Mutational analysis of an antibody Fv against a restriction endonuclease subunit

The target was restriction endonuclease subunit S from Staphylococcus argenteus.

Target sequence (residues unprefixed): MNSLKNIADIRTGYAFKSSEYIYSSKLSVLRTLNISKTSCLIERNNLKFVSNDYINIPKYNKYSLEIFDTLLVTVGGSIGNIGIITESNLPSLQNQNMWRFRTLNSKINNPLIYNIIKM

Starting Fv (heavy chain H: and light chain L:, each numbered sequentially): VH: QVQLQESGPGLVKPSETLSLTCTVSGYSISRIYLWGWIRQPPGKGLEWIGSIFFSSFTKYNPSLKTRVTISVDTSKNQFSLKLSSVTAADTAVYYCARSYFPGPGGDEPGPQTFAIWGQGTMVTVSS VL: QSALTQPPSASGSPGQSVTISCTGTSSDVEDINYVSWYQQHPGKAPKLMIYEVSKRPSGVPDRFSGSKSGNTASLTVSGLQAEDEADYYCSSMTETIRSVFGGGTKLTVL

Backbone model:
Amino acid sequence: MNSLKNIADIRTGYAFKSSEYIYSSKLSVLRTLNISKTSCLIERNNLKFVSNDYINIPKYNKYSLEIFDTLLVTVGGSIGNIGIITESNLPSLQNQNMWRFRTLNSKINNPLIYNIIKM
Amino acid sequence: QVQLQESGPGLVKPSETLSLTCTVSGYSISRIYLWGWIRQPPGKGLEWIGSIFFSSFTKYNPSLKTRVTISVDTSKNQFSLKLSSVTAADTAVYYCARSYFPGPGGDEPGPQTFAIWGQGTMVTVSS
Amino acid sequence: QSALTQPPSASGSPGQSVTISCTGTSSDVEDINYVSWYQQHPGKAPKLMIYEVSKRPSGVPDRFSGSKSGNTASLTVSGLQAEDEADYYCSSMTETIRSVFGGGTKLTVL
């Protein structure tokens, strides 16, 4: 039990308003509907996008996702769904209603974190 | 129906370790729930001490983090608080609490809120 | 220091409305939707009244409502009744999954 303590940096996402979304850009916002019920892969249908400039604004940049981040849905009909970030999901920002787990220890990769959470 | 009950010594001497247990009845401790400790000094407001979730991941109030340990014993359906090096400032009512994870279509709180609370137990730090 | 500031007291007459404010930082209030409100009668544990800024748990009457604007969340109690006299605390879960509580507001029904 104690050996698993504090193995991940855990954060919630930003509450983007619908008025911030644009038709297309390089910078997506990963929302709860993008977290699959049956797969650890991120669903890429119906992606929302924000201005590419958001990555240069510290207020928004701190919600940037990284490869192997594990997302857990914490609100709504998708609650409990888990997804793992891969290169095809980047660059992207974390939306609200999900927690992001990112390893604190270079010897413990995020797929191990996924297995701990899923169990 | 889930119920939480705090237990432990009501009197603790200065410099010693305050140790409390929250016993959960009605359901097993779930890996997805957030289990927290909150305290309230007499006549004062609520102060979050810390939380544990998935039996593994802890978060602590920064002002207390060097003195606080929260842990889970799933075999006893309990979670506990240890607060070391206590002083009179640690005299308070101590509450344990749990978040919800609502089912499909529910209008109930998620893990971000403490929806179920114990009745609280008074701990006095005194010589 | 508390990250959330509430007025120490509020009052209203039966049948009236009262609004209690809860002001914090952008990271505690504006940027997230995890503000909650708790009611506490003397000698009792807190009871959750509002979660996620404006949502009510089952069993909480709709005369309790929540909102936010900028860095300020608000609890409004309409149709005041004698049993609404209690202490009210706002709370938020920060972006790093830490909970913070406001200092509390004593609501008196005149």

All structures and effects on binding were computational predictions, and none was measured.

Design 1 introduced H:S56V/L:I97V. In CDR-H2, H:S56 had skimmed L4, K5, N6 and I116; in CDR-L3, L:I97 had contacted I10, R11, T12 and W99. The pair was predicted to enhance affinity and gave the new working design. H:V56 rested against L4, while L:V97 kept all its partners except T12. Added nonpolar contact may have helped, although neither mutation was tested alone.

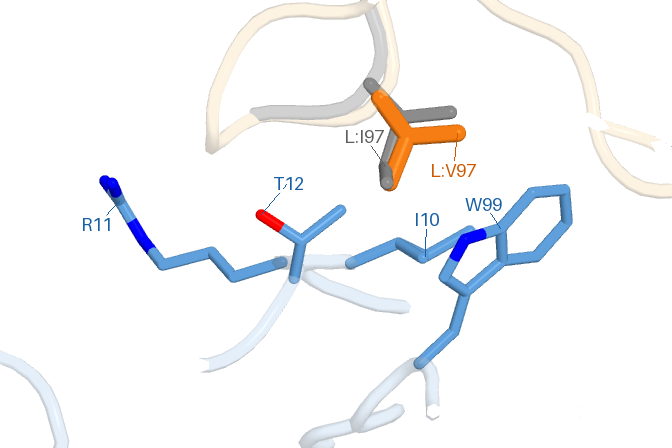
L:I97V near I10, R11, T12 and W99, with the old side chain gray, the new one orange and target residues blue. Only one of the repeated predictions is pictured each time, with dashes for its possible hydrogen bonds; the text goes by what most predictions agree on, which may be fewer bonds.

Design 2 tested H:R31V/H:F54Y. H:R31, in CDR-H1, had hydrogen-bonded to the I117–M119 backbone, and H:F54 had contacted L72 and I117. Predicted affinity fell behind the working design. The pose shifted, H:V31 made no lasting contact, and H:Y54 moved to M119, perhaps because its hydroxyl suited the aliphatic patch poorly.

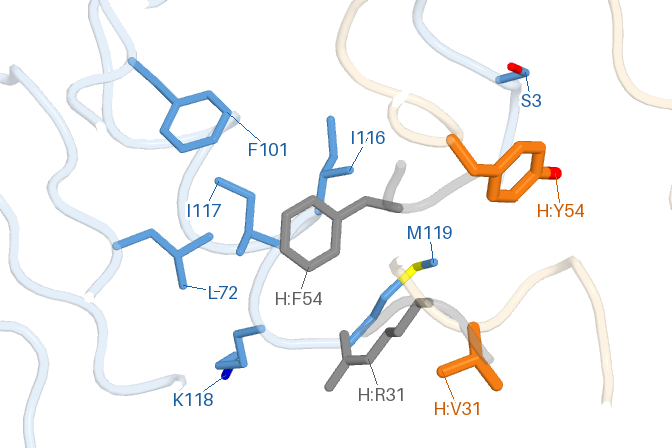
H:R31V/H:F54Y near L72, I117, K118 and M119.

Design 3 carried H:F57L/L:Y34H. H:F57 had covered I7, A8, I10, F101, I116 and I117, and L:Y34, in CDR-L1, had hydrogen-bonded to N97. The variant was predicted to bind about equally well and was not retained. H:L57 kept only I7 and F101, but new contacts, including L:H34 against V75, may have compensated.

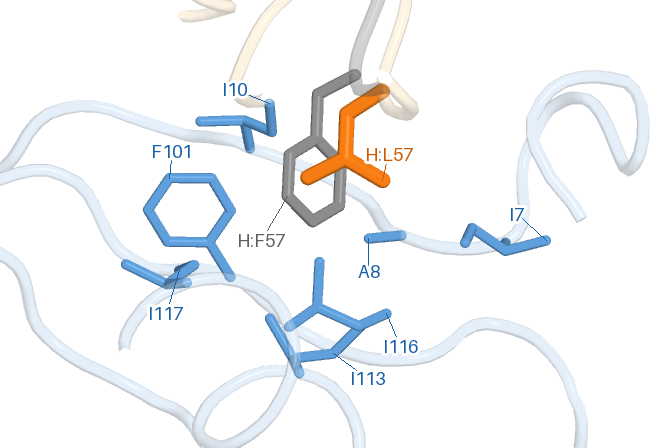
H:F57L near I7, A8, I10 and F101.

Design 4 introduced H:F53A/H:G105L. H:F53 had lain against I10, W99 and F101, while H:G105, in CDR-H3, had grazed G76 and G77. The complex was predicted to form less readily. Alanine scarcely reached W99 and leucine found no stable partner, suggesting an uncompensated loss of aromatic packing.

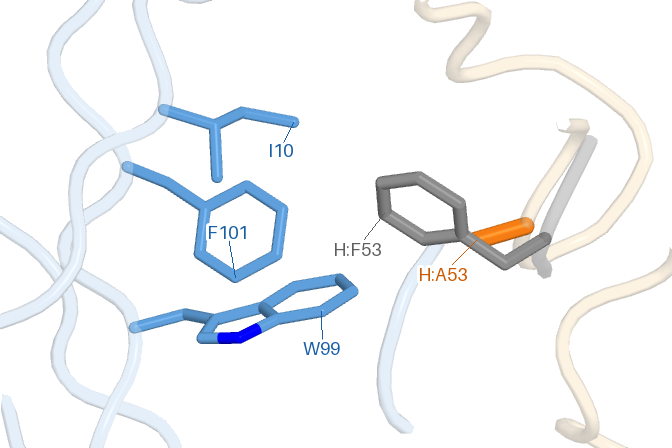
H:F53A near I10, W99 and F101.

Design 5, H:F53L/H:P111G, replaced the same phenylalanine and a CDR-H3 proline that had contacted T74 and W99. It was computed to be affinity-reducing. H:L53 retained only W99, and H:G111 made marginal contact. Both smaller residues probably left hydrophobic surface uncovered.

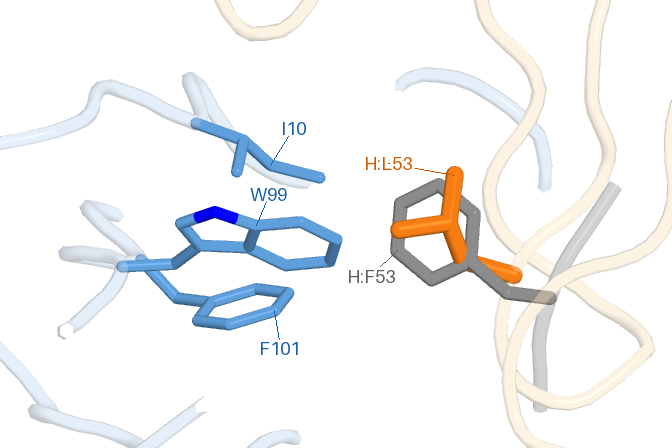
H:F53L near I10, W99 and F101.

Design 6 combined H:L34N/H:F53T/H:G103S/L:N33Y. H:L34 and H:F53 had both contacted W99, H:G103 had no lasting partner, and L:N33 had brushed A15 and Q96. Predicted affinity fell far behind the working design. The complex could not be modelled reliably, though placing polar groups beside W99 was a plausible cause.

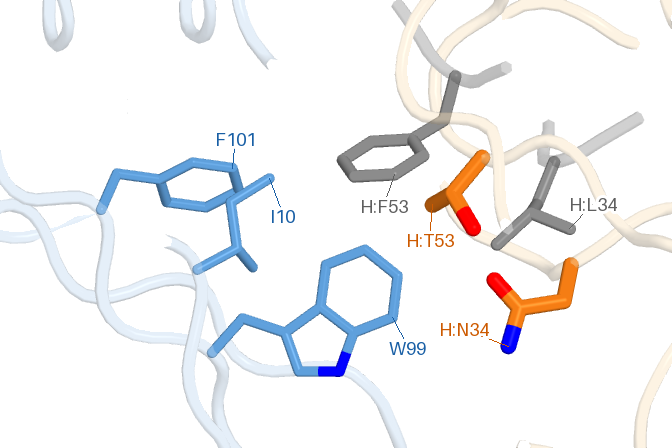
H:L34N/H:F53T near I10, W99 and F101.

Design 7 tested L:D31K/L:M93E. L:D31 had no persistent contact in the working design, whereas L:M93 had rested on W99. The variant was predicted to bind much worse, and no dependable pose emerged. Burying glutamate against tryptophan, or bringing lysine near K59, could each have been costly.

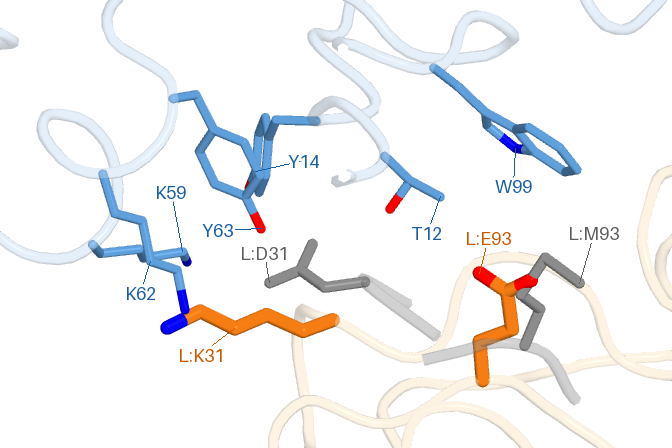
L:D31K/L:M93E overlaid on the earlier pose, near Y14, K59 and W99.

Design 8 carried H:R31I/L:T96F. H:R31 had bonded to the target's C-terminal backbone, and L:T96 had lightly touched I10 and R11. The complex was predicted to form far less readily, and its geometry was uncertain. Crowding by the bulky phenylalanine was one possible explanation.

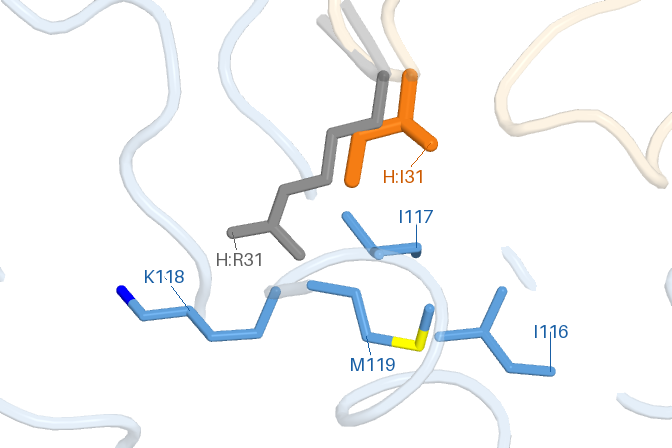
H:R31I near I116, I117, K118 and M119.

Design 9 introduced H:P111T/H:Q112K. The proline had contacted T74 and W99, and the glutamine had hydrogen-bonded to T74. The pair was predicted to reduce affinity. H:T111 kept only W99 and H:K112 lost the hydrogen bond, pointing to a weakened hold on T74.

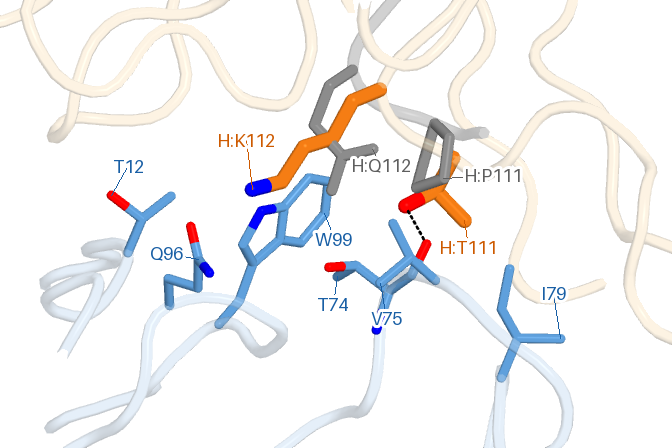
H:P111T/H:Q112K near T12, T74 and W99.

Design 10, H:R31L/L:Y34T, replaced residues that had hydrogen-bonded to the I117–M119 backbone and N97, respectively. Predicted affinity came out about even, and the working design was unchanged. H:L31 only grazed M119, and L:T34 had no steady partner. Those hydrogen bonds therefore seemed dispensable, and losing H:R31 was unlikely by itself to explain designs 2 and 8.

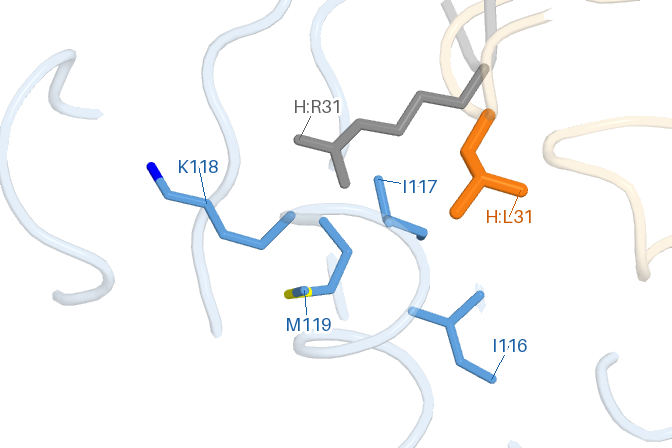
H:R31L near I117, K118 and M119.

Design 11 tested H:P111L/L:E95S. H:P111 had contacted T74 and W99; L:E95 had formed salt bridges with R11 and K62 and hydrogen bonds with Y63 and the T12 backbone. The variant was predicted to bind better and became the working design. H:L111 lay against T74, I79 and W99 and made a main-chain hydrogen bond with T74, while L:S95 kept only the T12 bond. Leucine's fuller fit probably outweighed the lost salt bridges.

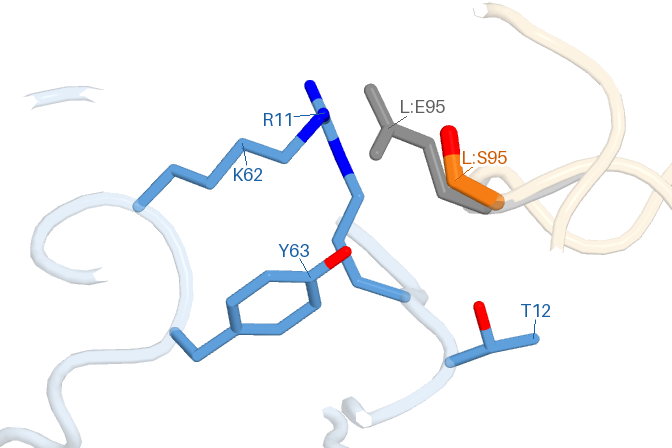
L:E95S near R11, T12, K62 and Y63.

Design 12 carried H:Y100M/H:L111V. Both original residues had contacted I79, and H:L111 also T74 and W99. The complex was predicted to form far less readily. Both positions lost I79, and H:V111 lacked the main-chain bond to T74. Neighbouring H:F101 and H:P102 moved onto I79, apparently without making up the loss.

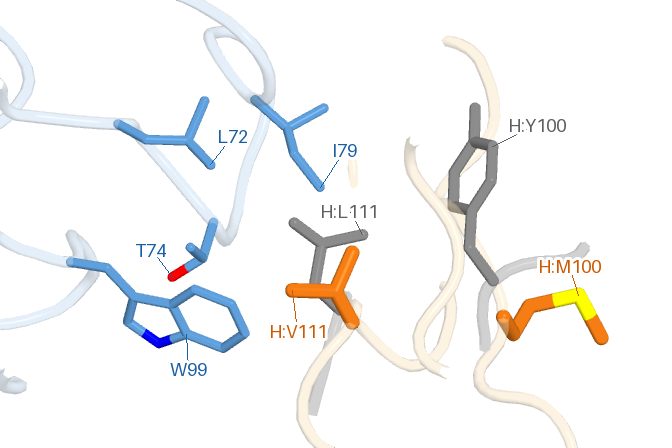
H:Y100M/H:L111V near T74, I79 and W99.

Design 13 combined H:F54L/H:F101A/H:Q112N/L:S95E. H:F54 had contacted L72 and I117, H:F101 had no stable partner, H:Q112 had engaged T74 and W99, and L:S95 had bonded to the T12 backbone. The set was computed to be affinity-enhancing and was carried forward. L:E95 regained R11, K62 and Y63, and H:N112 hydrogen-bonded to both T74 and W99. H:L54 kept I117, while H:A101 stayed free of the target. The richer polar network probably contributed, but no mutation was isolated.

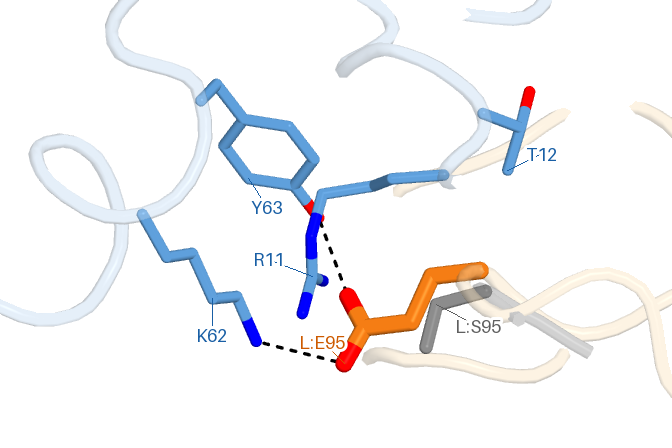
L:S95E near R11, T12, K62 and Y63.

Design 14 introduced H:S55G/H:G110A/L:T96S/L:V97G. The first three positions had made only glancing contacts, whereas L:V97 had sat against I10 and W99. Predicted affinity dropped far behind the working design, with no trustworthy pose. Removing valine may have opened a hydrophobic gap, and the new glycines may have loosened their loops.

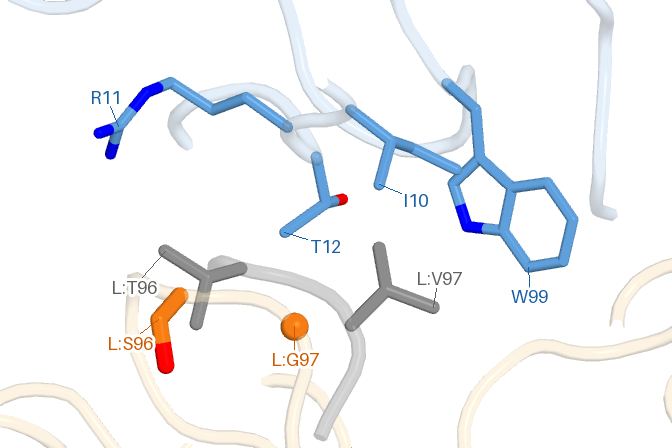
L:T96S/L:V97G overlaid on the earlier pose, near I10, R11 and W99.

Design 15 tested H:F53Y/H:E108K/L:D31N/L:I32Y. H:F53 had contacted L72, W99, F101 and I117, and L:D31 had engaged Y14, A15 and K59; the other two were peripheral. The variant was predicted to bind about as well and was not adopted. H:Y53 kept L72 and W99, and L:N31 lost the K59 salt bridge. L:Y32 spread over T12–Y14 and hydrogen-bonded to Y63, possibly offsetting the losses.

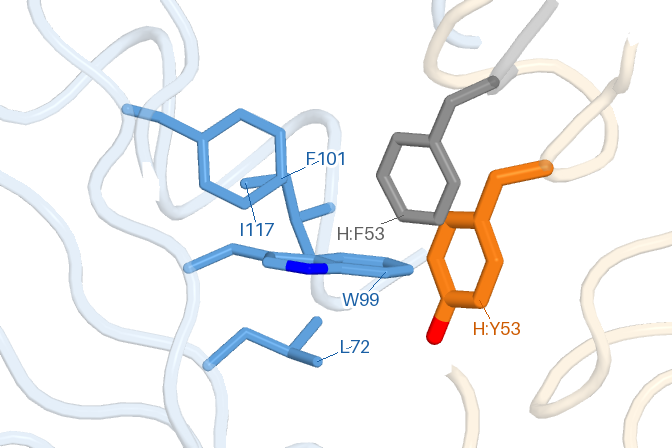
H:F53Y near L72, W99, F101 and I117.

Design 16 carried H:L111I/H:N112I/L:N33D/L:V97G. The heavy-chain pair had held T74 and W99, L:N33 had hydrogen-bonded to Q96, and L:V97 had contacted I10 and W99. The complex was predicted to form much less readily. In a shifted pose, H:I111 moved to L72 and I79, the mutated positions lost their hydrogen bonds, and L:G97 hardly reached the target. Together these changes probably disrupted the fit around W99.

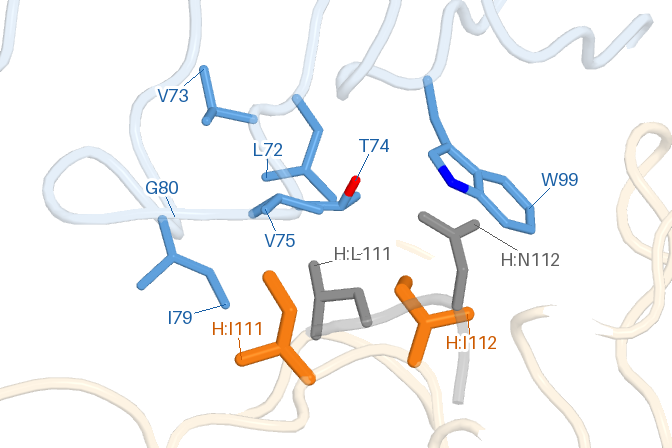
H:L111I/H:N112I near L72, T74, I79 and W99.

Design 17 combined H:L54F/H:V56L/H:K59R/L:E52D. H:L54 had contacted I117, and H:V56 had touched F101 and made main-chain bonds with I7 and A8. H:K59 had grazed I10, and L:E52, in CDR-L2, had rested on V75. The set was predicted to reduce affinity. H:F54 turned to M119, H:L56 lost the main-chain bonds, and L:D52 scarcely reached V75. These losses apparently outweighed new contacts of H:L56 with I116 and I117 and of H:R59 with I10.

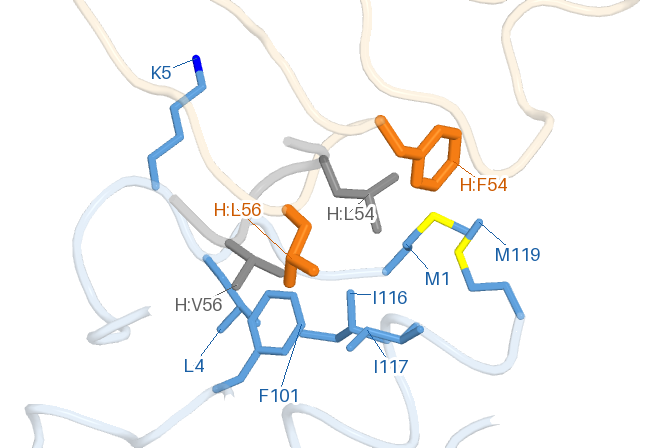
H:L54F/H:V56L near F101, I116, I117 and M119.

Design 13 was the best overall and was predicted to bind far better than the starting Fv, with a confidently modelled interface. Its net mutations were H:F54L/H:S56V/H:F101A/H:P111L/H:Q112N/L:I97V.

Final sequence: VH: QVQLQESGPGLVKPSETLSLTCTVSGYSISRIYLWGWIRQPPGKGLEWIGSIFLSVFTKYNPSLKTRVTISVDTSKNQFSLKLSSVTAADTAVYYCARSYAPGPGGDEPGLNTFAIWGQGTMVTVSS VL: QSALTQPPSASGSPGQSVTISCTGTSSDVEDINYVSWYQQHPGKAPKLMIYEVSKRPSGVPDRFSGSKSGNTASLTVSGLQAEDEADYYCSSMTETVRSVFGGGTKLTVL

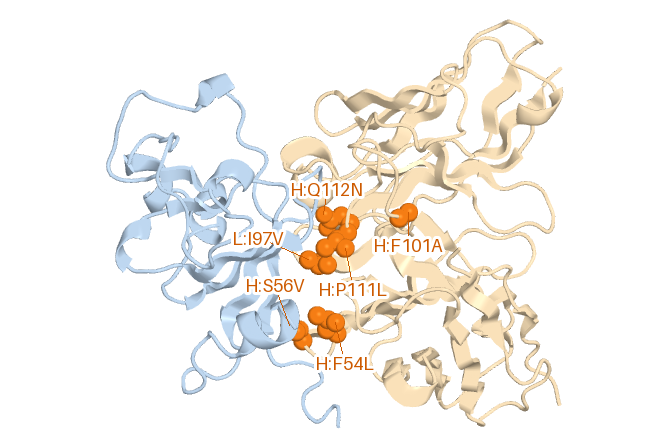
The final complex, with the target pale blue, the binder pale orange and side chains differing from the start as orange spheres.

The predictions favored hydrophobic cover over W99 and nearby I10, L72, F101 and I117. This came from an aromatic ring at H:53, nonpolar residues at H:34, H:54 and H:57, and compact valines at H:56 and L:97. Around T74 and I79, they favored leucine at H:111, tyrosine at H:100 and a neutral hydrogen-bonding amide at H:112. Glutamate at L:95 complemented R11 and K62, although it was not essential, and H:R31 and L:Y34 could be replaced in some combinations.

The predictions disfavored designs that shrank H:53, put glycine at L:97, placed glycine or a β-branched residue at H:111, or introduced charge beside W99. Because every design changed several residues, these preferences were inferred from combinations of mutations.